Target, a type II toxin-antitoxin system RelE/ParE family toxin: MFHLLIEQEQVDKINSFDEKSRRITKEKLLSLRENPYPGKRGDKEKLCLKDGYVLYRLHIGRTWTAFYRIYDEDKAVKILDVMPIEQAHKKYGHFRSFSE

Starting minibinder: QLEELRRLFRETQEAMRARGYDPVLPPEEEEEEEEEDFSDFHFFPRVNGNGGGELSEEEEREIIRLYVRLLRLYEEYLRARQ

This is the structural model for those sequences.
């Protein structure tokens, strides 16, 4: 099982969501502890950035998106950003995604 | 061996502190929470809150490695001290 790591900035951000969004986000993020890799469900995507930097995206309901990194050797997942889908598209919409 | 585990644990804590991080440990017992918080997450704030601005990818990977090592050593310590 993976260790789920998060910094206070993102915790504060998630705590500012309405109660329903906060619960759904927490549940979905906690599911990454079992399997953070893309699979059959299609709710996770691997993103390859310009520098070969690898980032992952998790869809949370129809409203939110979380970005995270996987440190497989350490069995850790670090939550980097959680934001509305509209904002995610603006910030990361030019990056290429693919399934592995 | 408890003594070896304590030594390794302390060494890992010192390495984290040298990098400006507070080696916060998870609670020893599970908490049942009725409110939505992040007690199931592992959280590690910087000690001075100003640890050099943004971390390089290499620096971030190293602190992640140290923290996970700390968590694993703590789990082994708890098992051994029973």
């Amino acid at each position: 099982m993976f260790h789920l790591l998060i910094e206070q900035e993102q915790v504060d951000k998630i705590n500012s969501f309405d109660e329903k969004s906060r619960r759904i986000t927490k549940e979905k993020l906690l599911s990454l502890r079992e399997n953070p890799y893309p699979g059959k469900r299609g709710d996770k995507e691997k993103l390859c950035l310009k520098d070969g930097y690898v980032l992952y995206r998790l869809h949370i309901g129809r409203t939110w998106t979380a970005f995270y990194r996987i440190y497989d050797e350490d069995k850790a997942v670090k939550i980097l950003d959680v934001m509305p889908i509209e904002q995610a598209h603006k910030k990361y919409g030019h990056f290429r995604s693919f399934s592995e | 061996q408890l003594e070896e585990l304590r030594r390794l644990f302390r060494e890992t804590q010192e390495a984290m502190r040298a990098r400006g991080y507070d080696p916060v440990l998870p609670p020893e017992e599970e908490e049942e929470e009725e409110e939505e918080d992040f007690s199931d997450f592992h959280f590690f704030p910087r000690v001075n809150g100003n640890g050099g601005g943004e971390l390089s990818e290499e620096e971030e990977r190293e602190i992640i490695r140290l923290y996970v090592r700390l968590l694993r050593l703590y789990e082994e310590y708890l098992r051994a001290r029973q």

All structures here, and every verdict on whether a change helps or hurts binding, are computed rather than measured.

Round 1 makes R72Q and E75L in the binder's third helix, and predicted binding is about the same. R72 originally hydrogen-bonds to the backbone of target D74, while E75 only grazes target H3. The variant cannot be placed reliably, so the tie says little. The starting design remains the current lead.

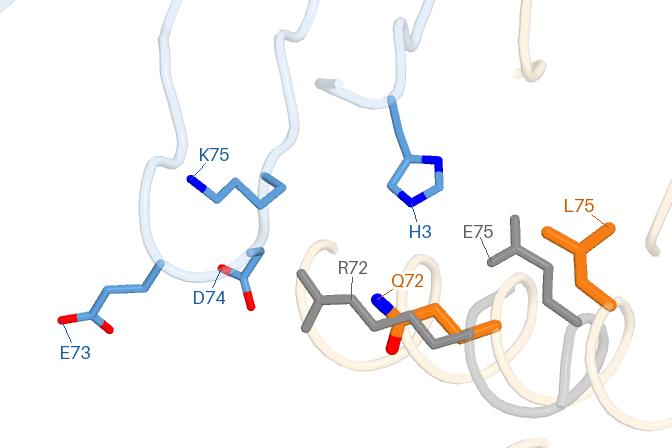
R72Q and E75L near target H3 and D74, with old side chains gray, new ones orange and target residues blue. Dashes in these pictures mark polar contacts in a single prediction; the description keeps to bonds found in a majority of the models.

Round 2 combines D37E, H42Y and E60R, leaving computed binding level. In the binder's loop, the longer E37 adds a salt bridge to target K26, and Y42 keeps the backbone hydrogen bonds to target L4 and I6. On helix 3, R60 trades salt bridges with target R69 and K78 for a like charge beside R69. Gains and losses may cancel, and nothing is kept.

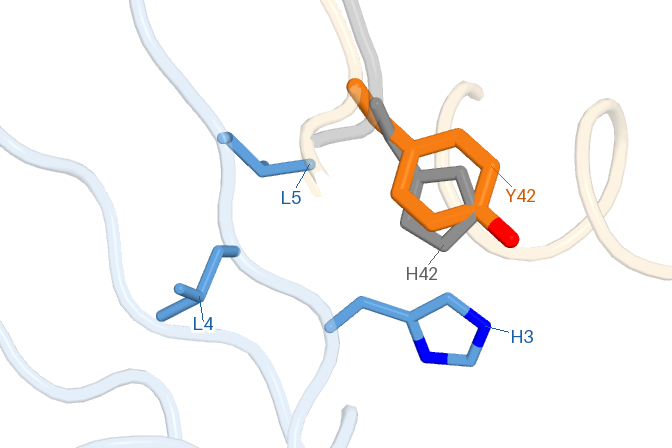
H42Y beside target H3, L4 and L5.

Round 3 tries D37Q with R65Y, and the pair matches the current lead in silico. Q37 loses the hydrogen bond to target K26, and Y65 only brushes target D74, where arginine packed. Neither contact seems decisive here, and both changes are dropped.

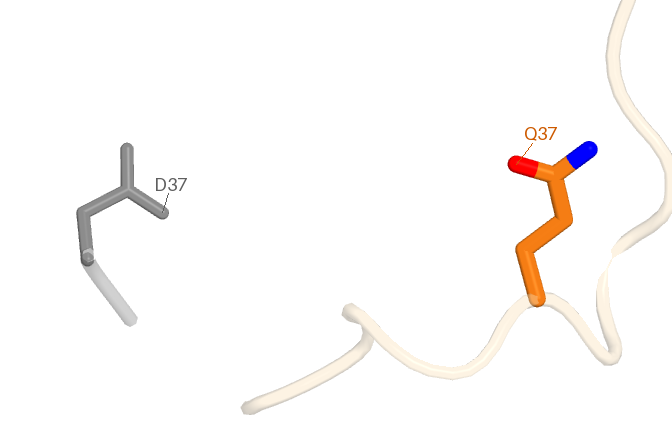
D37Q, with the old binder overlaid on the new pose and no target residue near enough to draw.

In round 4, F38W and I64V make predicted binding stronger. Loop residue F38 lies against V11 and I14 on a target helix. Tryptophan keeps both, reaches target N15 and K26, and hydrogen-bonds to N15, which phenylalanine's side chain cannot do. V64, on helix 3, retains isoleucine's contacts with target L5 and Y71. The larger ring is the likelier cause, though it is not tested alone. This becomes the current lead.

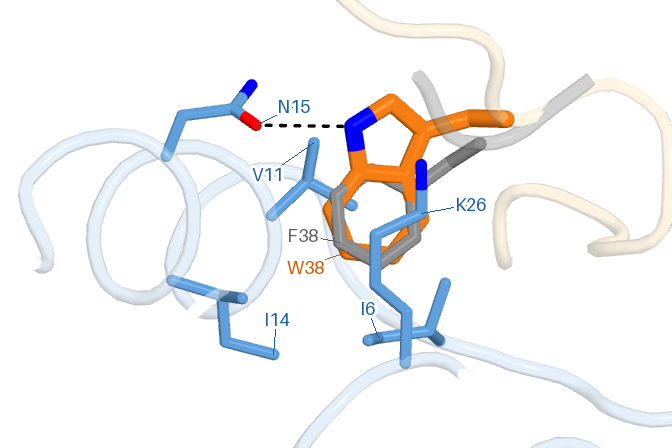
F38W among target V11, I14, N15 and K26.

Round 5 pairs R6A with H42Y, and computed binding holds steady. Position 6, in the binder's first helix, has no lasting target contact either way. Y42 gives up packing on target L5 but keeps target H3 and the backbone bonds, so tyrosine appears tolerated. The current lead stays.

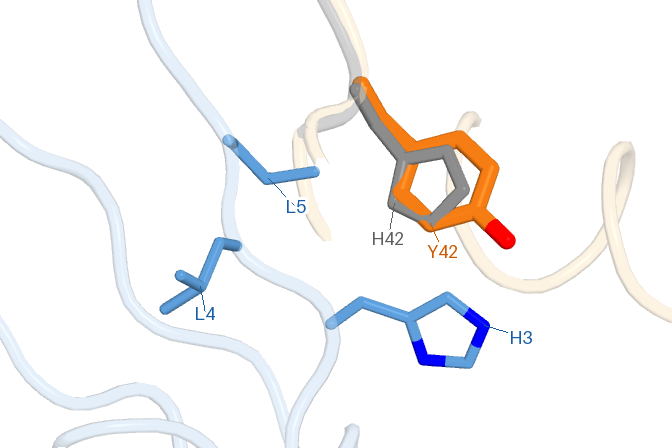
H42Y next to target H3, L4 and L5.

Round 6 brings G53R, E57D and L71V, with no clear shift in predicted binding. Binder position 53 stays off the interface, and 71 remains marginal. On helix 3, D57 exchanges packing on target Y53 for a salt bridge with target R69, while V64 loses target L5. None is adopted.

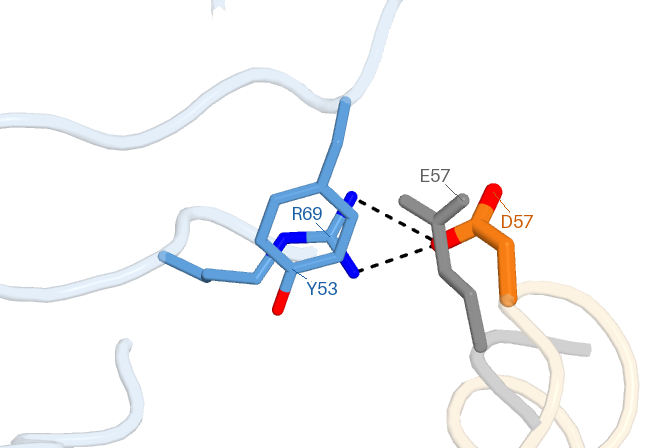
E57D near target Y53 and R69.

Round 7, E36R with E57D, performs on a par with the current lead in silico. Reversing the charge at loop position 36 removes salt bridges to target R22 and K26. Binder D37 picks up K26 and D57 pairs with target R69, perhaps compensating. Both changes are set aside.

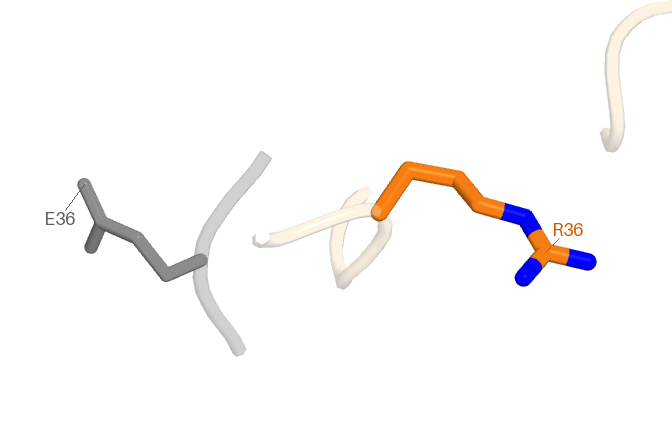
E36R, with the old binder superposed on the new pose and no target residue within drawing range.

Round 8 introduces H42M and V68L, and computed binding goes down. M42 keeps histidine's contacts, and L68 adds target H3 to its packing on target D74, but binder R72 loses its hydrogen bond to D74's backbone. The bulkier leucine may nudge helix 3, or position 42 may prefer a ring. The variant is discarded.

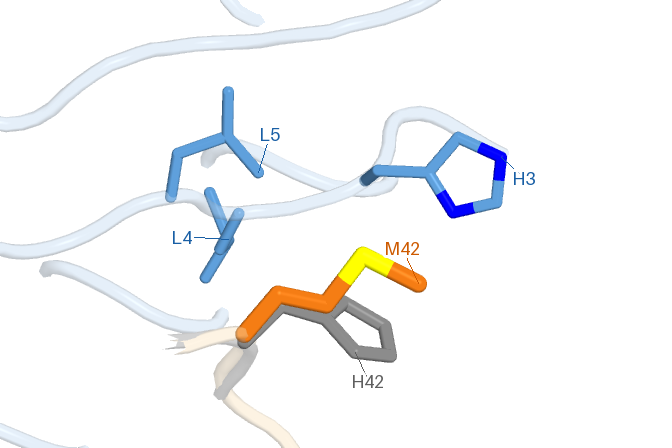
H42M against target H3, L4 and L5.

With E60L and L71R, round 9 is expected to be a much weaker binder. Leucine cannot form E60's salt bridges to target R69 and K78, and arginine puts a charge near target H3 and L5. No dependable pose emerges to separate these effects, and the current lead stands.

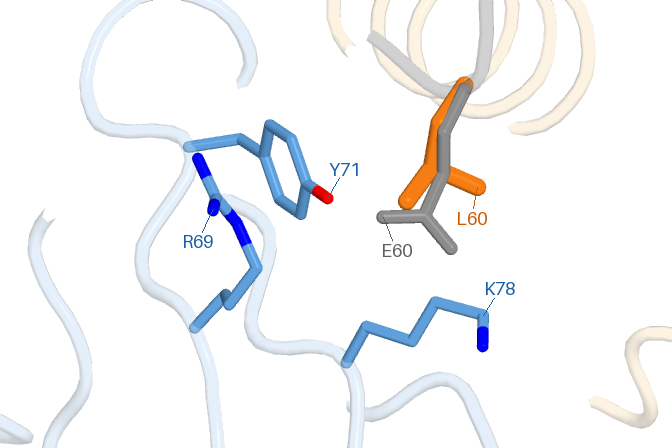
E60L near target R69, Y71 and K78.

Round 10 makes H42L, V68Y and R72H, and predicted binding is far weaker. The old residues pair with the target's L4 and I6, pack on its D74 and bond to D74's backbone, respectively. The new arrangement is uncertain, so crowding by tyrosine at 68 is only a guess. All are rejected.

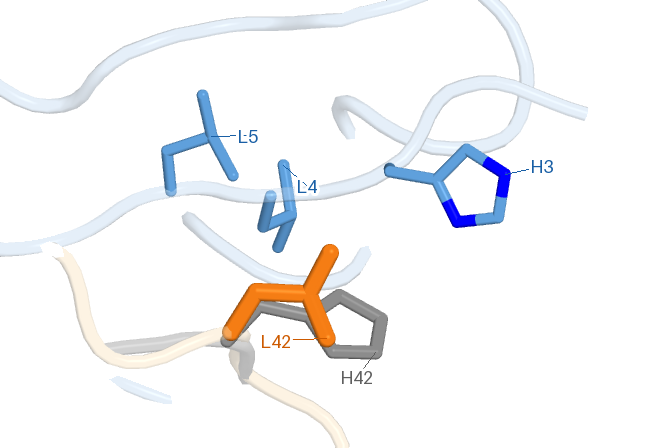
H42L beside target H3, L4 and L5.

Round 11 combines E36R, D40G and E60L, and it outperforms the current lead in silico. The changes remove salt bridges to target R22, K26, R33, R69 and K78, and the only new bond joins binder E75 to target H3. The contacts do not explain the gain, though glycine may let the loop settle differently. Since E60L is tolerated here, L71R becomes the main suspect in round 9. All three carry forward.

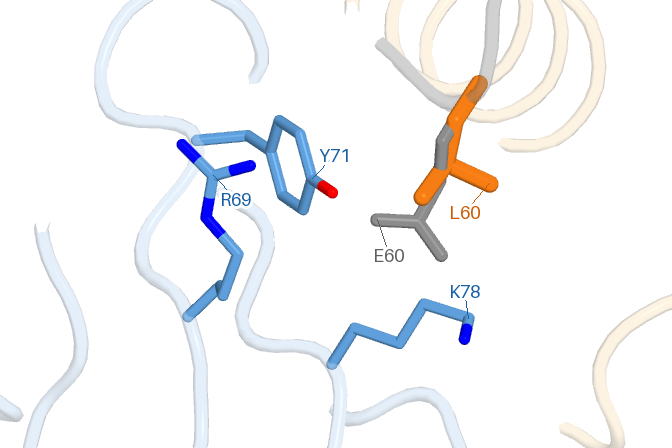
E60L facing target R69, Y71 and K78.

Round 12 tests F41W and R65Y, which are predicted to weaken binding. Loop residue F41 sits among target L4, I6, L29, L30 and K26. Tryptophan reaches target I79 but loses K26, Y65 loosens contact with target D74, and binder E75 loses target H3. R65Y was part of a tie in round 3, suggesting that tryptophan is too large for this hydrophobic site. Neither is retained.

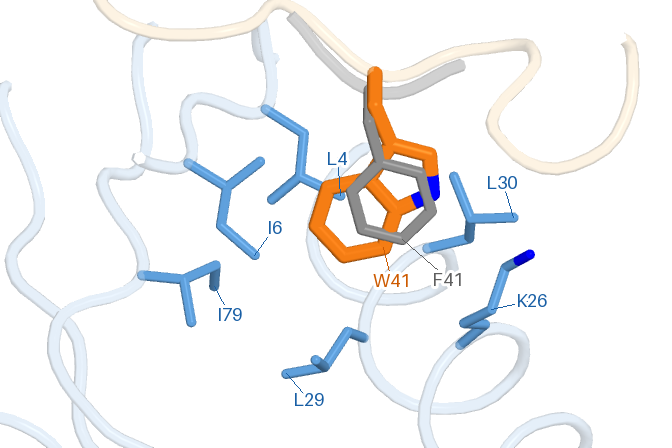
F41W among target L4, I6, L29, L30 and I79.

In round 13, S39F, V64L and V68A send computed binding sharply down. S39 barely reaches target L30, V64 rests on target Y71, and V68 skims target H3, D74 and A76. Reshaping both valines could spoil the fit of helix 3, but without a trustworthy pose the added phenylalanine cannot be cleared. The current lead is unchanged.

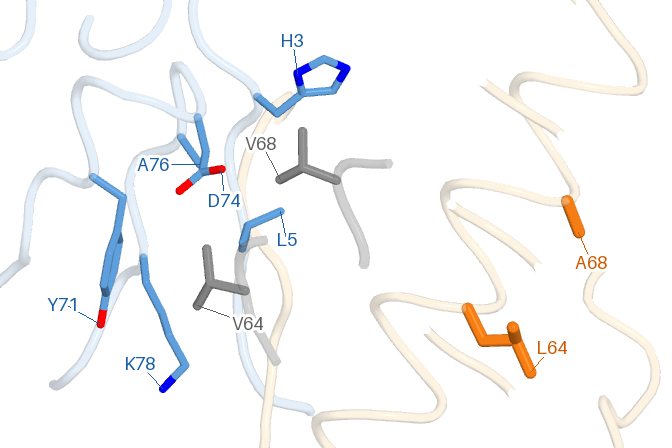
V64L and V68A, overlaid on the earlier pose, near target L5, Y71, D74 and A76.

Round 14 makes D37E, F43E and E57D, and is expected to be a stronger binder. E37 adds a salt bridge to target K26, and D57 keeps the one to target R69. Loop residue E43 retains target Q8 but gives up phenylalanine's packing on target I6 and V11. Meanwhile binder V64 regains target L5, and V68 regains target D74. The extra charge pair and closer helix packing may both contribute. This is now the current lead.

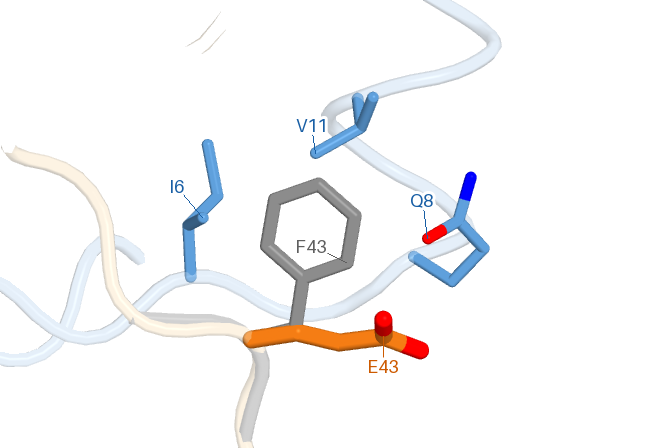
F43E near target I6, Q8 and V11.

Round 15, F44W plus V64W, underperforms badly in silico. Loop residue F44 packs on target L5, E7 and K78 and shares a backbone bond with target I6, while V64 touches target L5 and Y71. Two tryptophans may overfill the space around L5, though the pose is too uncertain to confirm it. Both are abandoned.

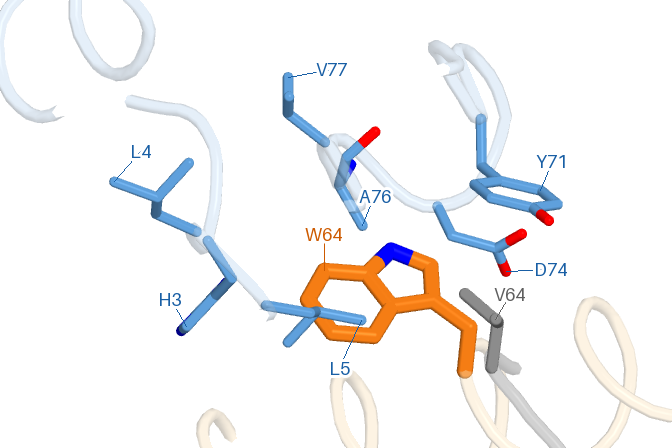
V64W, superposed on the earlier pose, near target L5, Y71 and A76.

Round 16 pairs H42Y with L55P, and computed binding goes up. Y42 preserves the packing on target H3 and the backbone bonds to target L4 and I6. Position 55 makes no steady contact, but proline may stiffen the loop leading into helix 3. H42Y brought no gain in two earlier combinations, which hints at the proline or the changed surroundings. Both join the current lead.

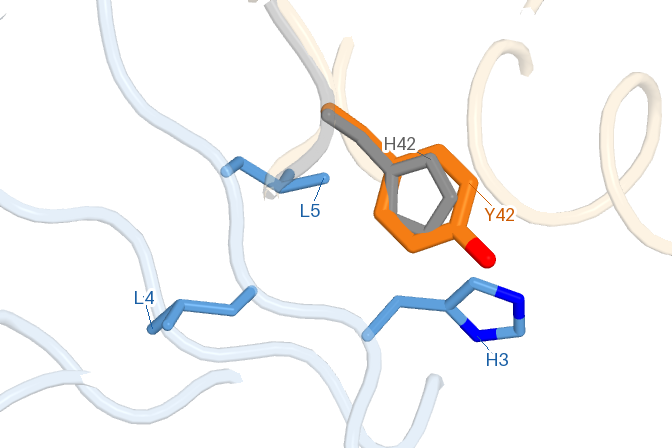
H42Y alongside target H3, L4 and L5.

Round 17 applies E37D, Y42V and D57E, which are predicted to weaken binding greatly. D37 loses the salt bridge to target K26, while E57 keeps aspartate's contacts. V42 retains the backbone bonds but trades target H3 for L5, and binder L71 and E75 also lose H3. Since D37 and E57 served in earlier leads, suspicion falls mainly on valine. The changes are dropped.

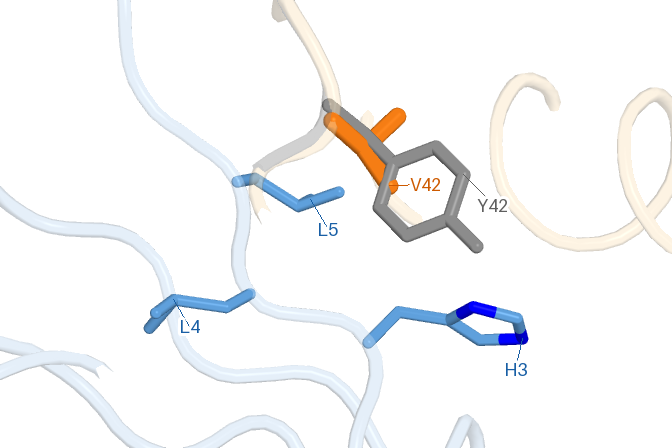
Y42V beside target H3, L4 and L5.

The best design comes from round 16 and carries E36R, D37E, F38W, D40G, H42Y, F43E, L55P, E57D, E60L and I64V. Its modelled interface is confident, and its predicted binding is far stronger than the start's.

Final minibinder: QLEELRRLFRETQEAMRARGYDPVLPPEEEEEEEEREWSGFYEFPRVNGNGGGEPSDEELREIVRLYVRLLRLYEEYLRARQ

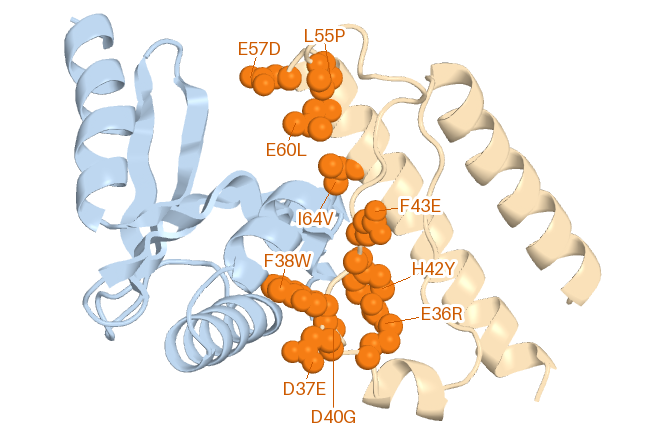
The final complex, with the target pale blue, the binder pale orange and side chains that differ from the start as orange spheres.

The predictions favor a binder loop that pairs backbone to backbone with the target's L4 and I6 and carries several rings. These are tryptophan at 38 against target V11, I14 and N15, phenylalanine at 41 by target L29 and L30, tyrosine or histidine at 42 on target H3, and phenylalanine at 44 on target L5. Glutamate at 37 and aspartate at 57 complement target K26 and R69, whereas the salt bridges from binder 36, 40 and 60 appear dispensable.

Along helix 3, the predictions favor compact valines at 64 and 68, against target L5, Y71 and D74. Binder Y67 also rests on L5, binder L71 and E75 meet target H3, and arginines at 65 and 72 hold target D74. They argue against tryptophan at 41 or 44, non-aromatic residues at 42, leucine or tryptophan at 64, resizing 68, and arginine at 71. Each of those appeared only alongside other changes, so these warnings remain inferences.